Minibinder design against a bacterial (2Fe-2S) ferredoxin domain-containing protein

Target sequence: MSVQFCIGGCCTRAGAREAYEALLDSLKEAGALGKVSVVPVDCVDMCSDAPVLRQLPDRKWARRVSPAWAARLGRDLAKDRRAR

Starting binder sequence: GPQSEEEIRIQEKFHAAIFSKIKNKEQAKLLIKQIKEAAKAKEEGKYKGIEKFFKKAGLDPELAEALIKFLKVNKSRTYVDWYKDQILYIIKSQ

Modelled complex:
């Protein structure tokens, strides 16, 4: 299970660092960080939608990712790791 | 400019190599040090011979190859900071 998290310049200016840290913190709290791979990826040319991430294998981009949304994602991914 | 799917795949392979090859605190510390040194060497234009440098430092050969490919597609030193938390988590979760 992996999440590609954009760390390009425009995502960083839009607050990607805070969302990234919130995602990691929620995965750490759930004991799932090593089981859910968070892969930083460079600019994906979606600056108007920043910050962005996508879950594999579906590859659809989540847009305008906030820290609160990322924290919820981390908790949901930790629950789902055994389901699929 | 935007990363191609091939460049993203190279970064995914590096991430997978980290979790596959890093099994203890000493290996994690070595990797963090090597990423920092390699990023500095690339920035200074001293990238030639970096493969021999990694062999002398004792980095796993597969991990070294993945790191070299990763550094070819990444232009930013900030990747060290973004990866550091995850590498350190490997140590604590063992």
């Amino acid at each position: 299970m992996s999440v590609q998290f954009c760390i390009g310049g425009c995502c960083t200016r839009a607050g990607a660092r805070e969302a990234y840290e919130a995602l990691l913190d929620s995965l750490k709290e759930a004991g799932a960080l090593g089981k859910v791979s968070v892969v930083p990826v460079d600019c994906v040319d979606m600056c108007s939608d920043a910050p962005v991430l996508r879950q594999l294998p579906d590859r659809k981009w989540a847009r305008r990712v906030s820290p609160a949304w990322a924290a919820r994602l981390g908790r949901d991914l930790a629950k789902d790791r055994r389901a699929r | 400019g935007p990363q191609s799917e091939e460049e993203i795949r190279i970064q995914e392979k590096f991430h997978a190599a980290i979790f596959s090859k890093i099994k203890n605190k000493e290996q994690a510390k070595l990797l963090i040090k090597q990423i920092k040194e390699a990023a500095k060497a690339k920035e200074e234009g001293k990238y030639k011979g970096i493969e021999k440098f990694f062999k002398k430092a004792g980095l796993d050969p597969e991990l070294a190859e993945a790191l070299i490919k990763f550094l070819k597609v990444n232009k930013s030193r900030t990747y060290v900071d973004w990866y550091k938390d995850q590498i350190l988590y490997i140590i604590k979760s063992q």

The site spans a target helix bearing Arg17, Tyr20, Glu21, Leu24 and Lys28, strands that include Gln4 and Val38 to Val41, and loops around Ile7 and Asp42. The 94-residue binder meets the strands mainly with its N-terminus and helix 1, and the target helix with its helix 5. All structures and binding changes here are computed, and none is confirmed by measurement. Substitutions are always in the binder, and each variant is compared with the baseline, the best design up to that point.

The Ser76Tyr variant looks like neither a better nor a worse binder than the baseline in the prediction. Ser76, in the loop before helix 5, has no persistent contact with the target. Tyrosine rests against the target's Asp42, but a ring beside a carboxylate probably offers little, and serine stays.

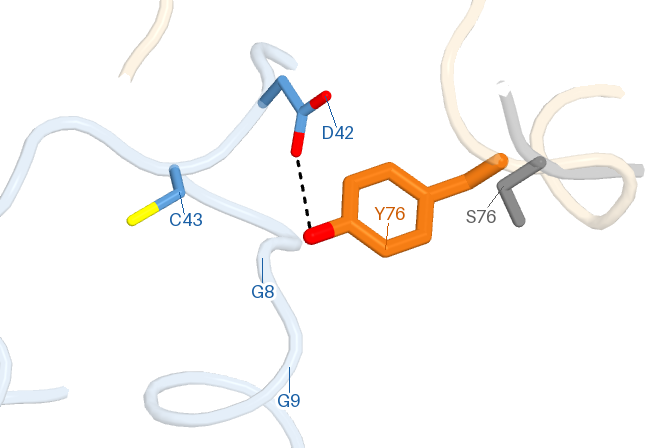
Ser76Tyr near target Gly8, Gly9, Asp42 and Cys43, with the old side chain gray, the new one orange and target residues blue. In every panel, a dashed line is a polar contact in that particular model; the text goes by what most predictions agree on, which may be fewer bonds.

If Tyr79Phe is tested, it is expected to come out level with the baseline. Tyr79, on helix 5, only grazes the target's Ile7, Val41 and Asp42, and phenylalanine makes no lasting contact. The hydroxyl seems to contribute little, and the substitution is not kept.

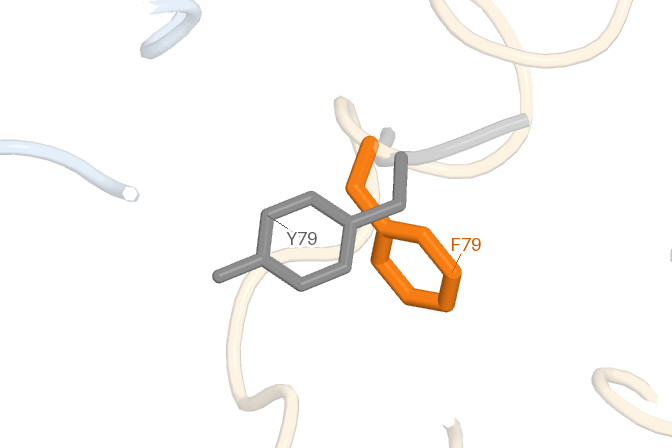
Tyr79Phe, with the old binder laid onto the new pose and no target residue close enough to draw.

Asp85Ile makes predicted binding much stronger. Asp85, on helix 5, scarcely reaches the target's Arg17 and Leu24, whereas isoleucine packs against Arg17, Tyr20 and Glu21. The likely benefit is that a nonpolar group now covers the tyrosine ring and the aliphatic stems of its charged neighbours, while a carboxylate is removed from near Glu21. Elsewhere, binder Gln11 gains a hydrogen bond to the target's Asp42 backbone, and binder His15 meets Val38. This variant becomes the baseline.

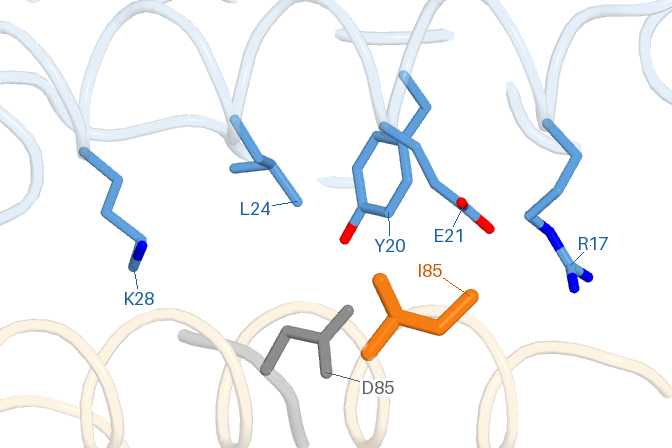
Asp85Ile beside target Arg17, Tyr20, Glu21, Leu24 and Lys28.

For Gln11Ala, the computed affinity is an improvement over the baseline. Gln11, on helix 1, lies against the target's Val41 and hydrogen-bonds to the Asp42 backbone. Alanine gives up both and only brushes Val39 and Pro40, while binder Ile8 gains packing on Val41. A small, helix-favouring residue may let helix 1 sit better against the strand, though the contacts alone do not settle this. Ala11 is carried forward.

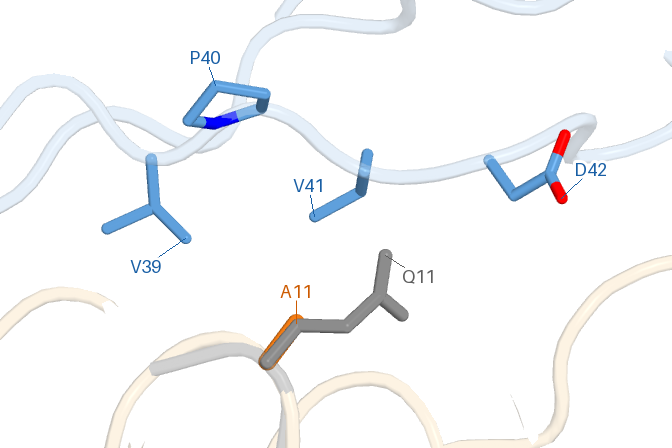
Gln11Ala beside target Val39, Pro40, Val41 and Asp42.

Introducing Gln86His sharply decreases predicted affinity. Gln86, on helix 5, hydrogen-bonds to the target's Tyr20 and Val38 backbone and packs against Leu24 and Val38. Histidine keeps the Tyr20 bond but lies against Tyr20 and Pro40 instead. Binder His15 loses its hold on target Ser37 and the Val38 backbone, and binder Trp82 loses its backbone bond to Tyr20, although new contacts form elsewhere. A rigid ring appears to fit poorly here and disturb its neighbours, so glutamine stays.

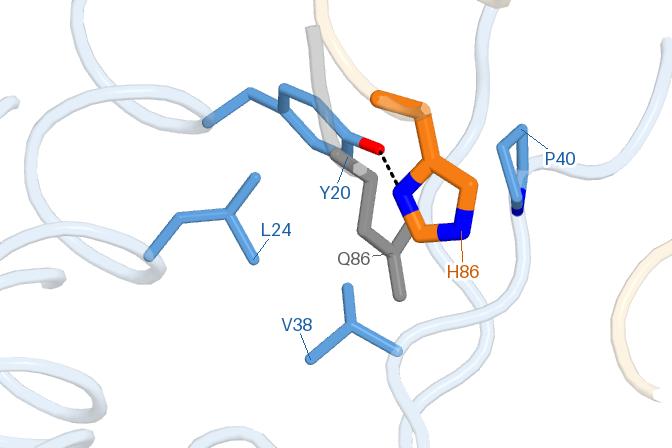
Gln86His among target Tyr20, Leu24, Val38 and Pro40.

Ser76Tyr, made on the current baseline, looks like a worse binder in the prediction. The backbone of Ser76 now hydrogen-bonds to the target's Asp42. Tyrosine trades that bond for packing on Gly8 and Asp42, and binder Gln86 slips off Val38. The same substitution was neutral earlier, plausibly because there was then no bond to lose. Serine is retained.

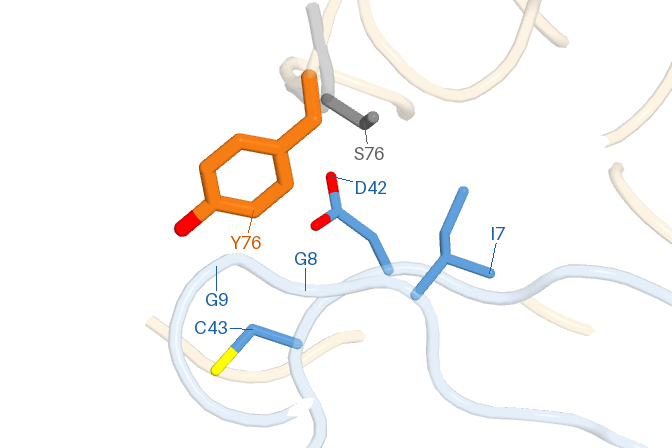
Ser76Tyr near target Ile7, Gly8, Gly9, Asp42 and Cys43.

If Thr78Phe is tested, it is expected to come out far behind the baseline. Thr78, on helix 5, lightly touches the target's Ile7. Phenylalanine reaches Gly9 and Thr12, but binder Trp82 loses its packing on Pro40 and binder Ile90 loses Leu33. The stiff, bulky ring may lever the helix out of position, and it is dropped.

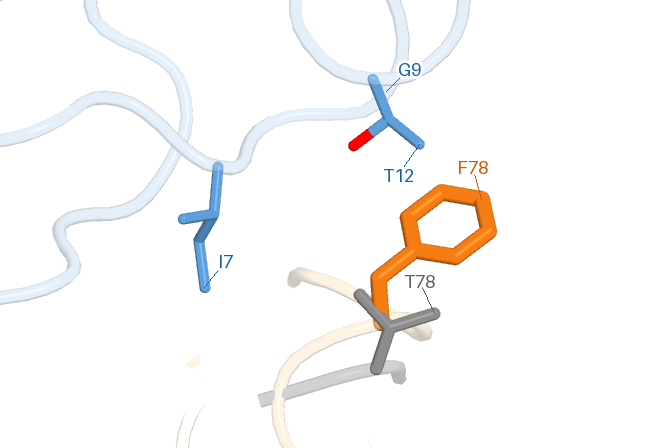
Thr78Phe beside target Ile7, Gly9 and Thr12.

Tyr89Glu makes predicted binding no different. Tyr89, further along helix 5, lies across the target's Leu24, Asp25 and Lys28. Glutamate forms a salt bridge with Lys28 but also sits near the like charge of Asp25. These effects may offset one another, or the position may simply matter little. The baseline stands.

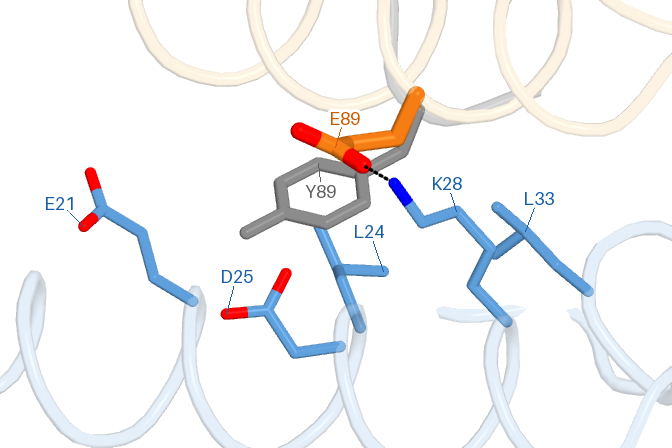
Tyr89Glu facing target Glu21, Leu24, Asp25, Lys28 and Leu33.

For Ile8Met together with Trp82Phe, the computed affinity is an improvement over the baseline. On helix 1, methionine keeps isoleucine's packing on the target's Gln4 and Val41 and extends to Trp61. On helix 5, phenylalanine gives up tryptophan's contacts with Phe5 and Pro40 but keeps Ile7, Ala16, Arg17 and Tyr20, along with the backbone bond to Tyr20. Binder Glu12 gains a hydrogen bond to target Ser2, Thr78 gains one to the Ile7 backbone, and Asn74 meets Asp42, while Gln86 loses its packing on Val38. Either the longer reach or the smaller ring could help, and neither can be credited alone. Both enter the baseline.

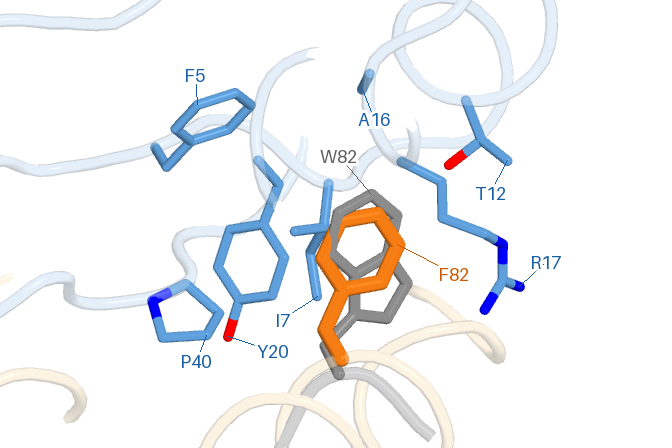
Trp82Phe among target Phe5, Ile7, Thr12, Ala16, Arg17, Tyr20 and Pro40.

Introducing Tyr89Arg leaves predicted affinity unchanged. In place of tyrosine's packing on the target's Leu24, Asp25 and Lys28, arginine lies along Glu21 and Leu24 and forms salt bridges with Glu21 and Asp25. Neither charge helps at this position, perhaps because ion pairs gain little where water competes for them. Tyrosine stays.

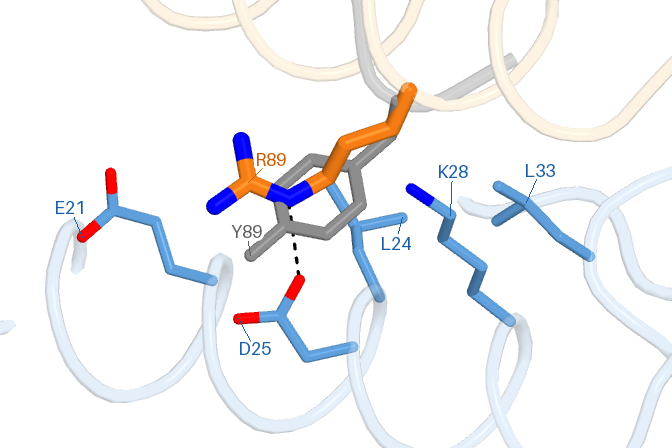
Tyr89Arg facing target Glu21, Leu24, Asp25, Lys28 and Leu33.

The variant with Glu12Asn and Tyr89Ser looks like neither a better nor a worse binder than the baseline in the prediction. On helix 1, asparagine reproduces glutamate's hydrogen bonds to the target's Ser2 and Gln4 and its packing on Val39, suggesting that the charge is dispensable. Serine at 89 gives up tyrosine's packing and only skims Lys28 and Leu33, while binder Met8 gains contact with target Arg54. Neither substitution is kept.

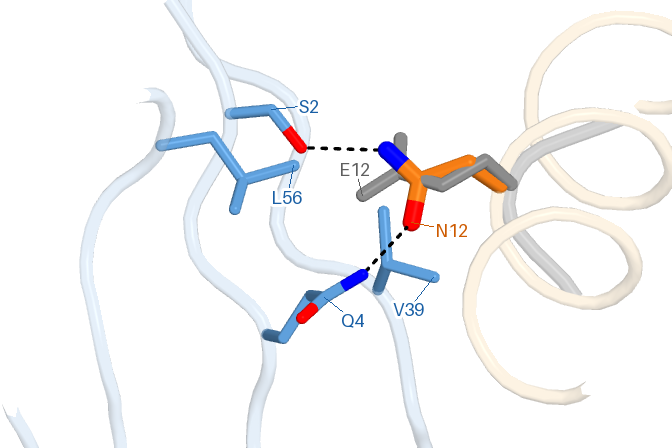
Glu12Asn beside target Ser2, Gln4, Val39 and Leu56.

If Lys75Tyr and Phe82Tyr are tested together, they are expected to come out behind the baseline. The backbone of Lys75, in the loop before helix 5, hydrogen-bonds to the target's Asp42, which Tyr75 hardly contacts. Tyr82 preserves phenylalanine's contacts and adds hydrogen bonds to Thr12 and the Arg17 backbone. Binder Gln86 regains Val38, but Met8 loses Trp61. The lost loop bond is a plausible cause, though this pair alone cannot establish it, and both substitutions are dropped.

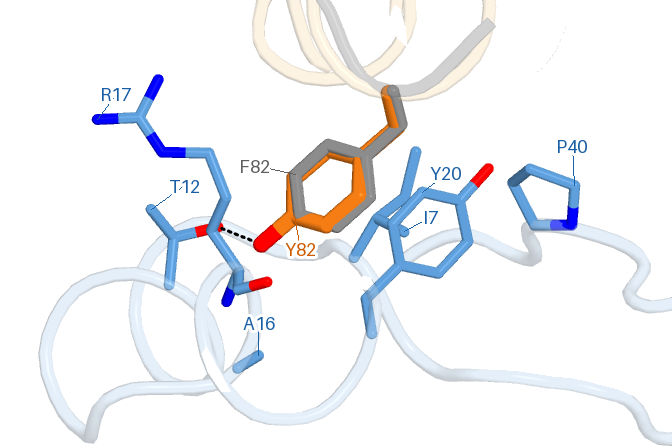
Phe82Tyr among target Ile7, Thr12, Ala16, Arg17, Tyr20 and Pro40.

Gln86Met makes predicted binding no different. Methionine loses glutamine's hydrogen bonds to the target's Tyr20 and Val38 backbone and sits loosely among Tyr20, Leu24, Val38 and Pro40. Other contacts shift both ways: binder Phe82 and Tyr83 gain interactions with Pro40, for example, while Ile90 loses Leu33. Set beside the histidine result, this suggests that a slim, flexible shape matters more than the hydrogen bonds. Glutamine stays.

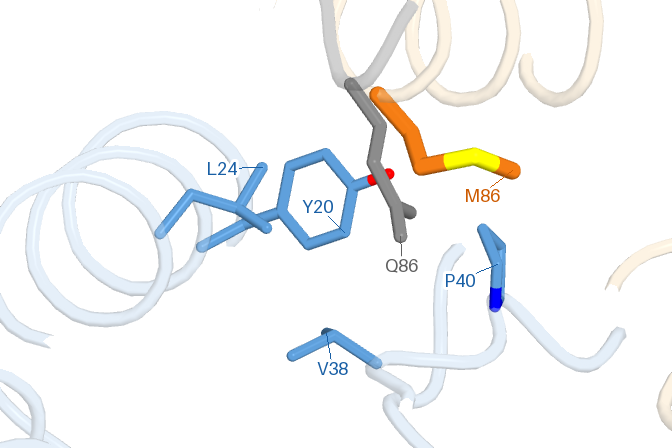
Gln86Met among target Tyr20, Leu24, Val38 and Pro40.

For Lys46Asp with Thr78Met, the computed affinity shows no departure from the baseline. Loop position 46 has no steady contact with the target as either residue. Met78 keeps threonine's packing on the target's Thr12 but loses its bond to the Ile7 backbone, while binder Ser76 gains packing on Ile7. Methionine can presumably bend away where phenylalanine cannot. The pair is not adopted.

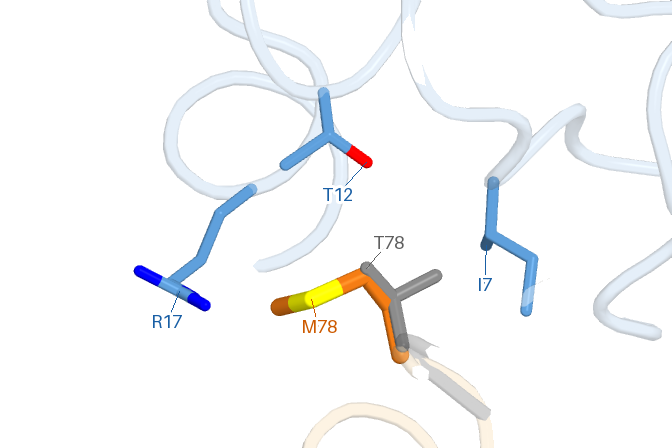
Thr78Met beside target Ile7, Thr12 and Arg17.

Introducing Met8Gln leaves predicted affinity unchanged. Glutamine keeps the contact with the target's Val41 and exchanges packing on Gln4 and Trp61 for a hydrogen bond to Arg54. This mixed surface seems to accept a long side chain whether polar or nonpolar, so reaching Trp61 does not appear essential. Methionine is retained.

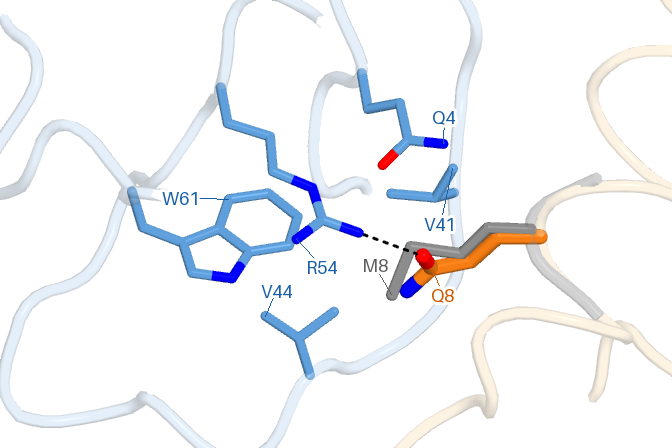
Met8Gln beside target Gln4, Val41, Val44, Arg54 and Trp61.

The Tyr83Val variant looks like a far worse binder than the baseline in the prediction. Tyr83, on helix 5, packs against the target's Pro40, a favourable pairing of an aromatic ring with proline. Valine makes only glancing contact with Pro40 and Tyr20. Binder Tyr79 picks up Ile7 and Pro40, but Asn74 loses Asp42 and Thr78 loses its packing on Thr12. The short side chain probably leaves a gap that rearrangement cannot make good, and tyrosine stays.

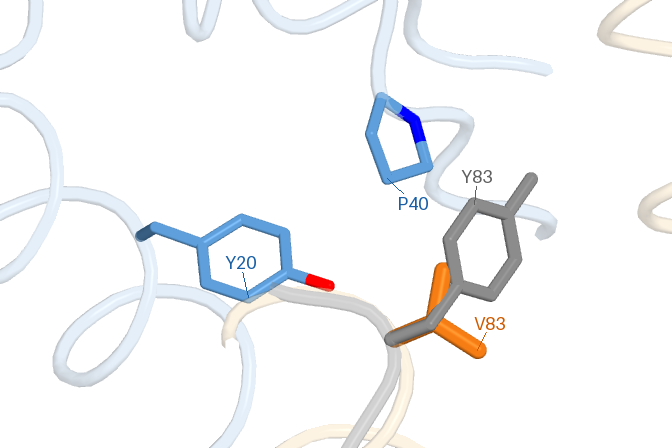
Tyr83Val beside target Tyr20 and Pro40.

If Tyr89Ala is tested, it is expected to come out level with the baseline. Alanine abandons the packing on the target's Leu24, Asp25 and Lys28 and just brushes Leu33. With charged and small residues all tolerated, tyrosine's contacts seem to add little. The baseline is unchanged.

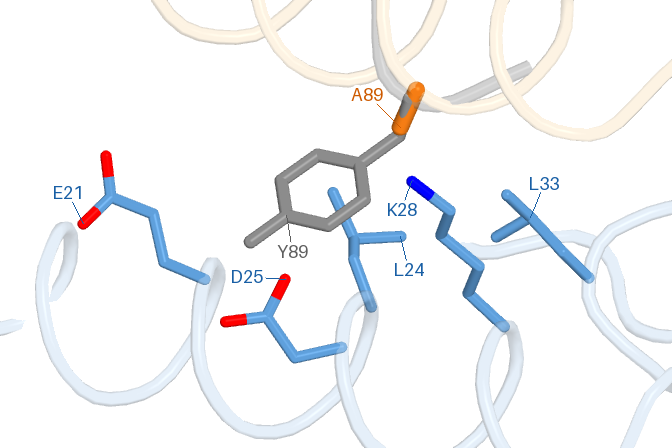
Tyr89Ala facing target Glu21, Leu24, Asp25, Lys28 and Leu33.

Phe82Tyr on its own makes predicted binding no different. The ring still packs against the target's Ile7, Arg17 and Tyr20, though no longer Ala16, and the hydroxyl bonds to Thr12 and the Arg17 backbone. Those bonds may only repay the cost of taking the hydroxyl out of water. The result points to Lys75Tyr, alone or in combination, as the liability in the earlier pair. Phenylalanine stays.

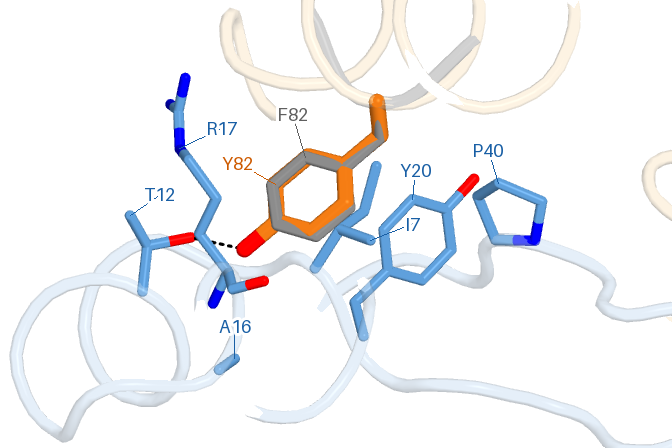
Phe82Tyr alone among target Ile7, Thr12, Ala16, Arg17, Tyr20 and Pro40.

The best design carries Ile8Met, Gln11Ala, Trp82Phe and Asp85Ile. It is predicted to bind far better than the starting binder, and its interface is modelled with confidence.

Final binder sequence: GPQSEEEMRIAEKFHAAIFSKIKNKEQAKLLIKQIKEAAKAKEEGKYKGIEKFFKKAGLDPELAEALIKFLKVNKSRTYVDFYKIQILYIIKSQ

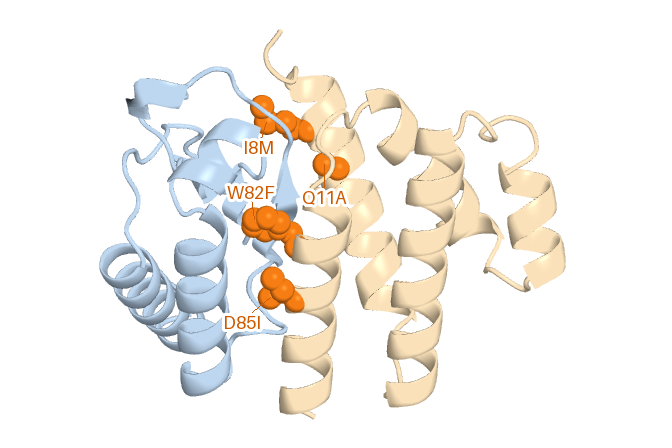
The final complex, with the target pale blue, the binder pale orange and side chains that differ from the start as orange spheres.

Against this target, the predictions favor a closely fitted helix 5 around the target's Tyr20 and Pro40. They prefer isoleucine to aspartate at binder position 85, and favor phenylalanine or tyrosine at 82, tyrosine at 83, and a flexible glutamine or methionine at 86. On helix 1 they favor alanine at 11, with methionine or glutamine at 8 against the target's Val41 and a hydrogen-bonding residue at 12 facing Ser2 and Gln4. Binder Pro2, Gln3, Glu5 and His15 also contact the target but are never varied, so their importance is untested.

The predictions also favor preserving the backbone hydrogen bonds from binder positions 75 and 76 to the target's Asp42. They argue against bulky rings at 76, 78 and probably 75, histidine at 86, and a short side chain such as valine at 83. Position 89 accepts every replacement tried, and added salt bridges there bring no predicted gain.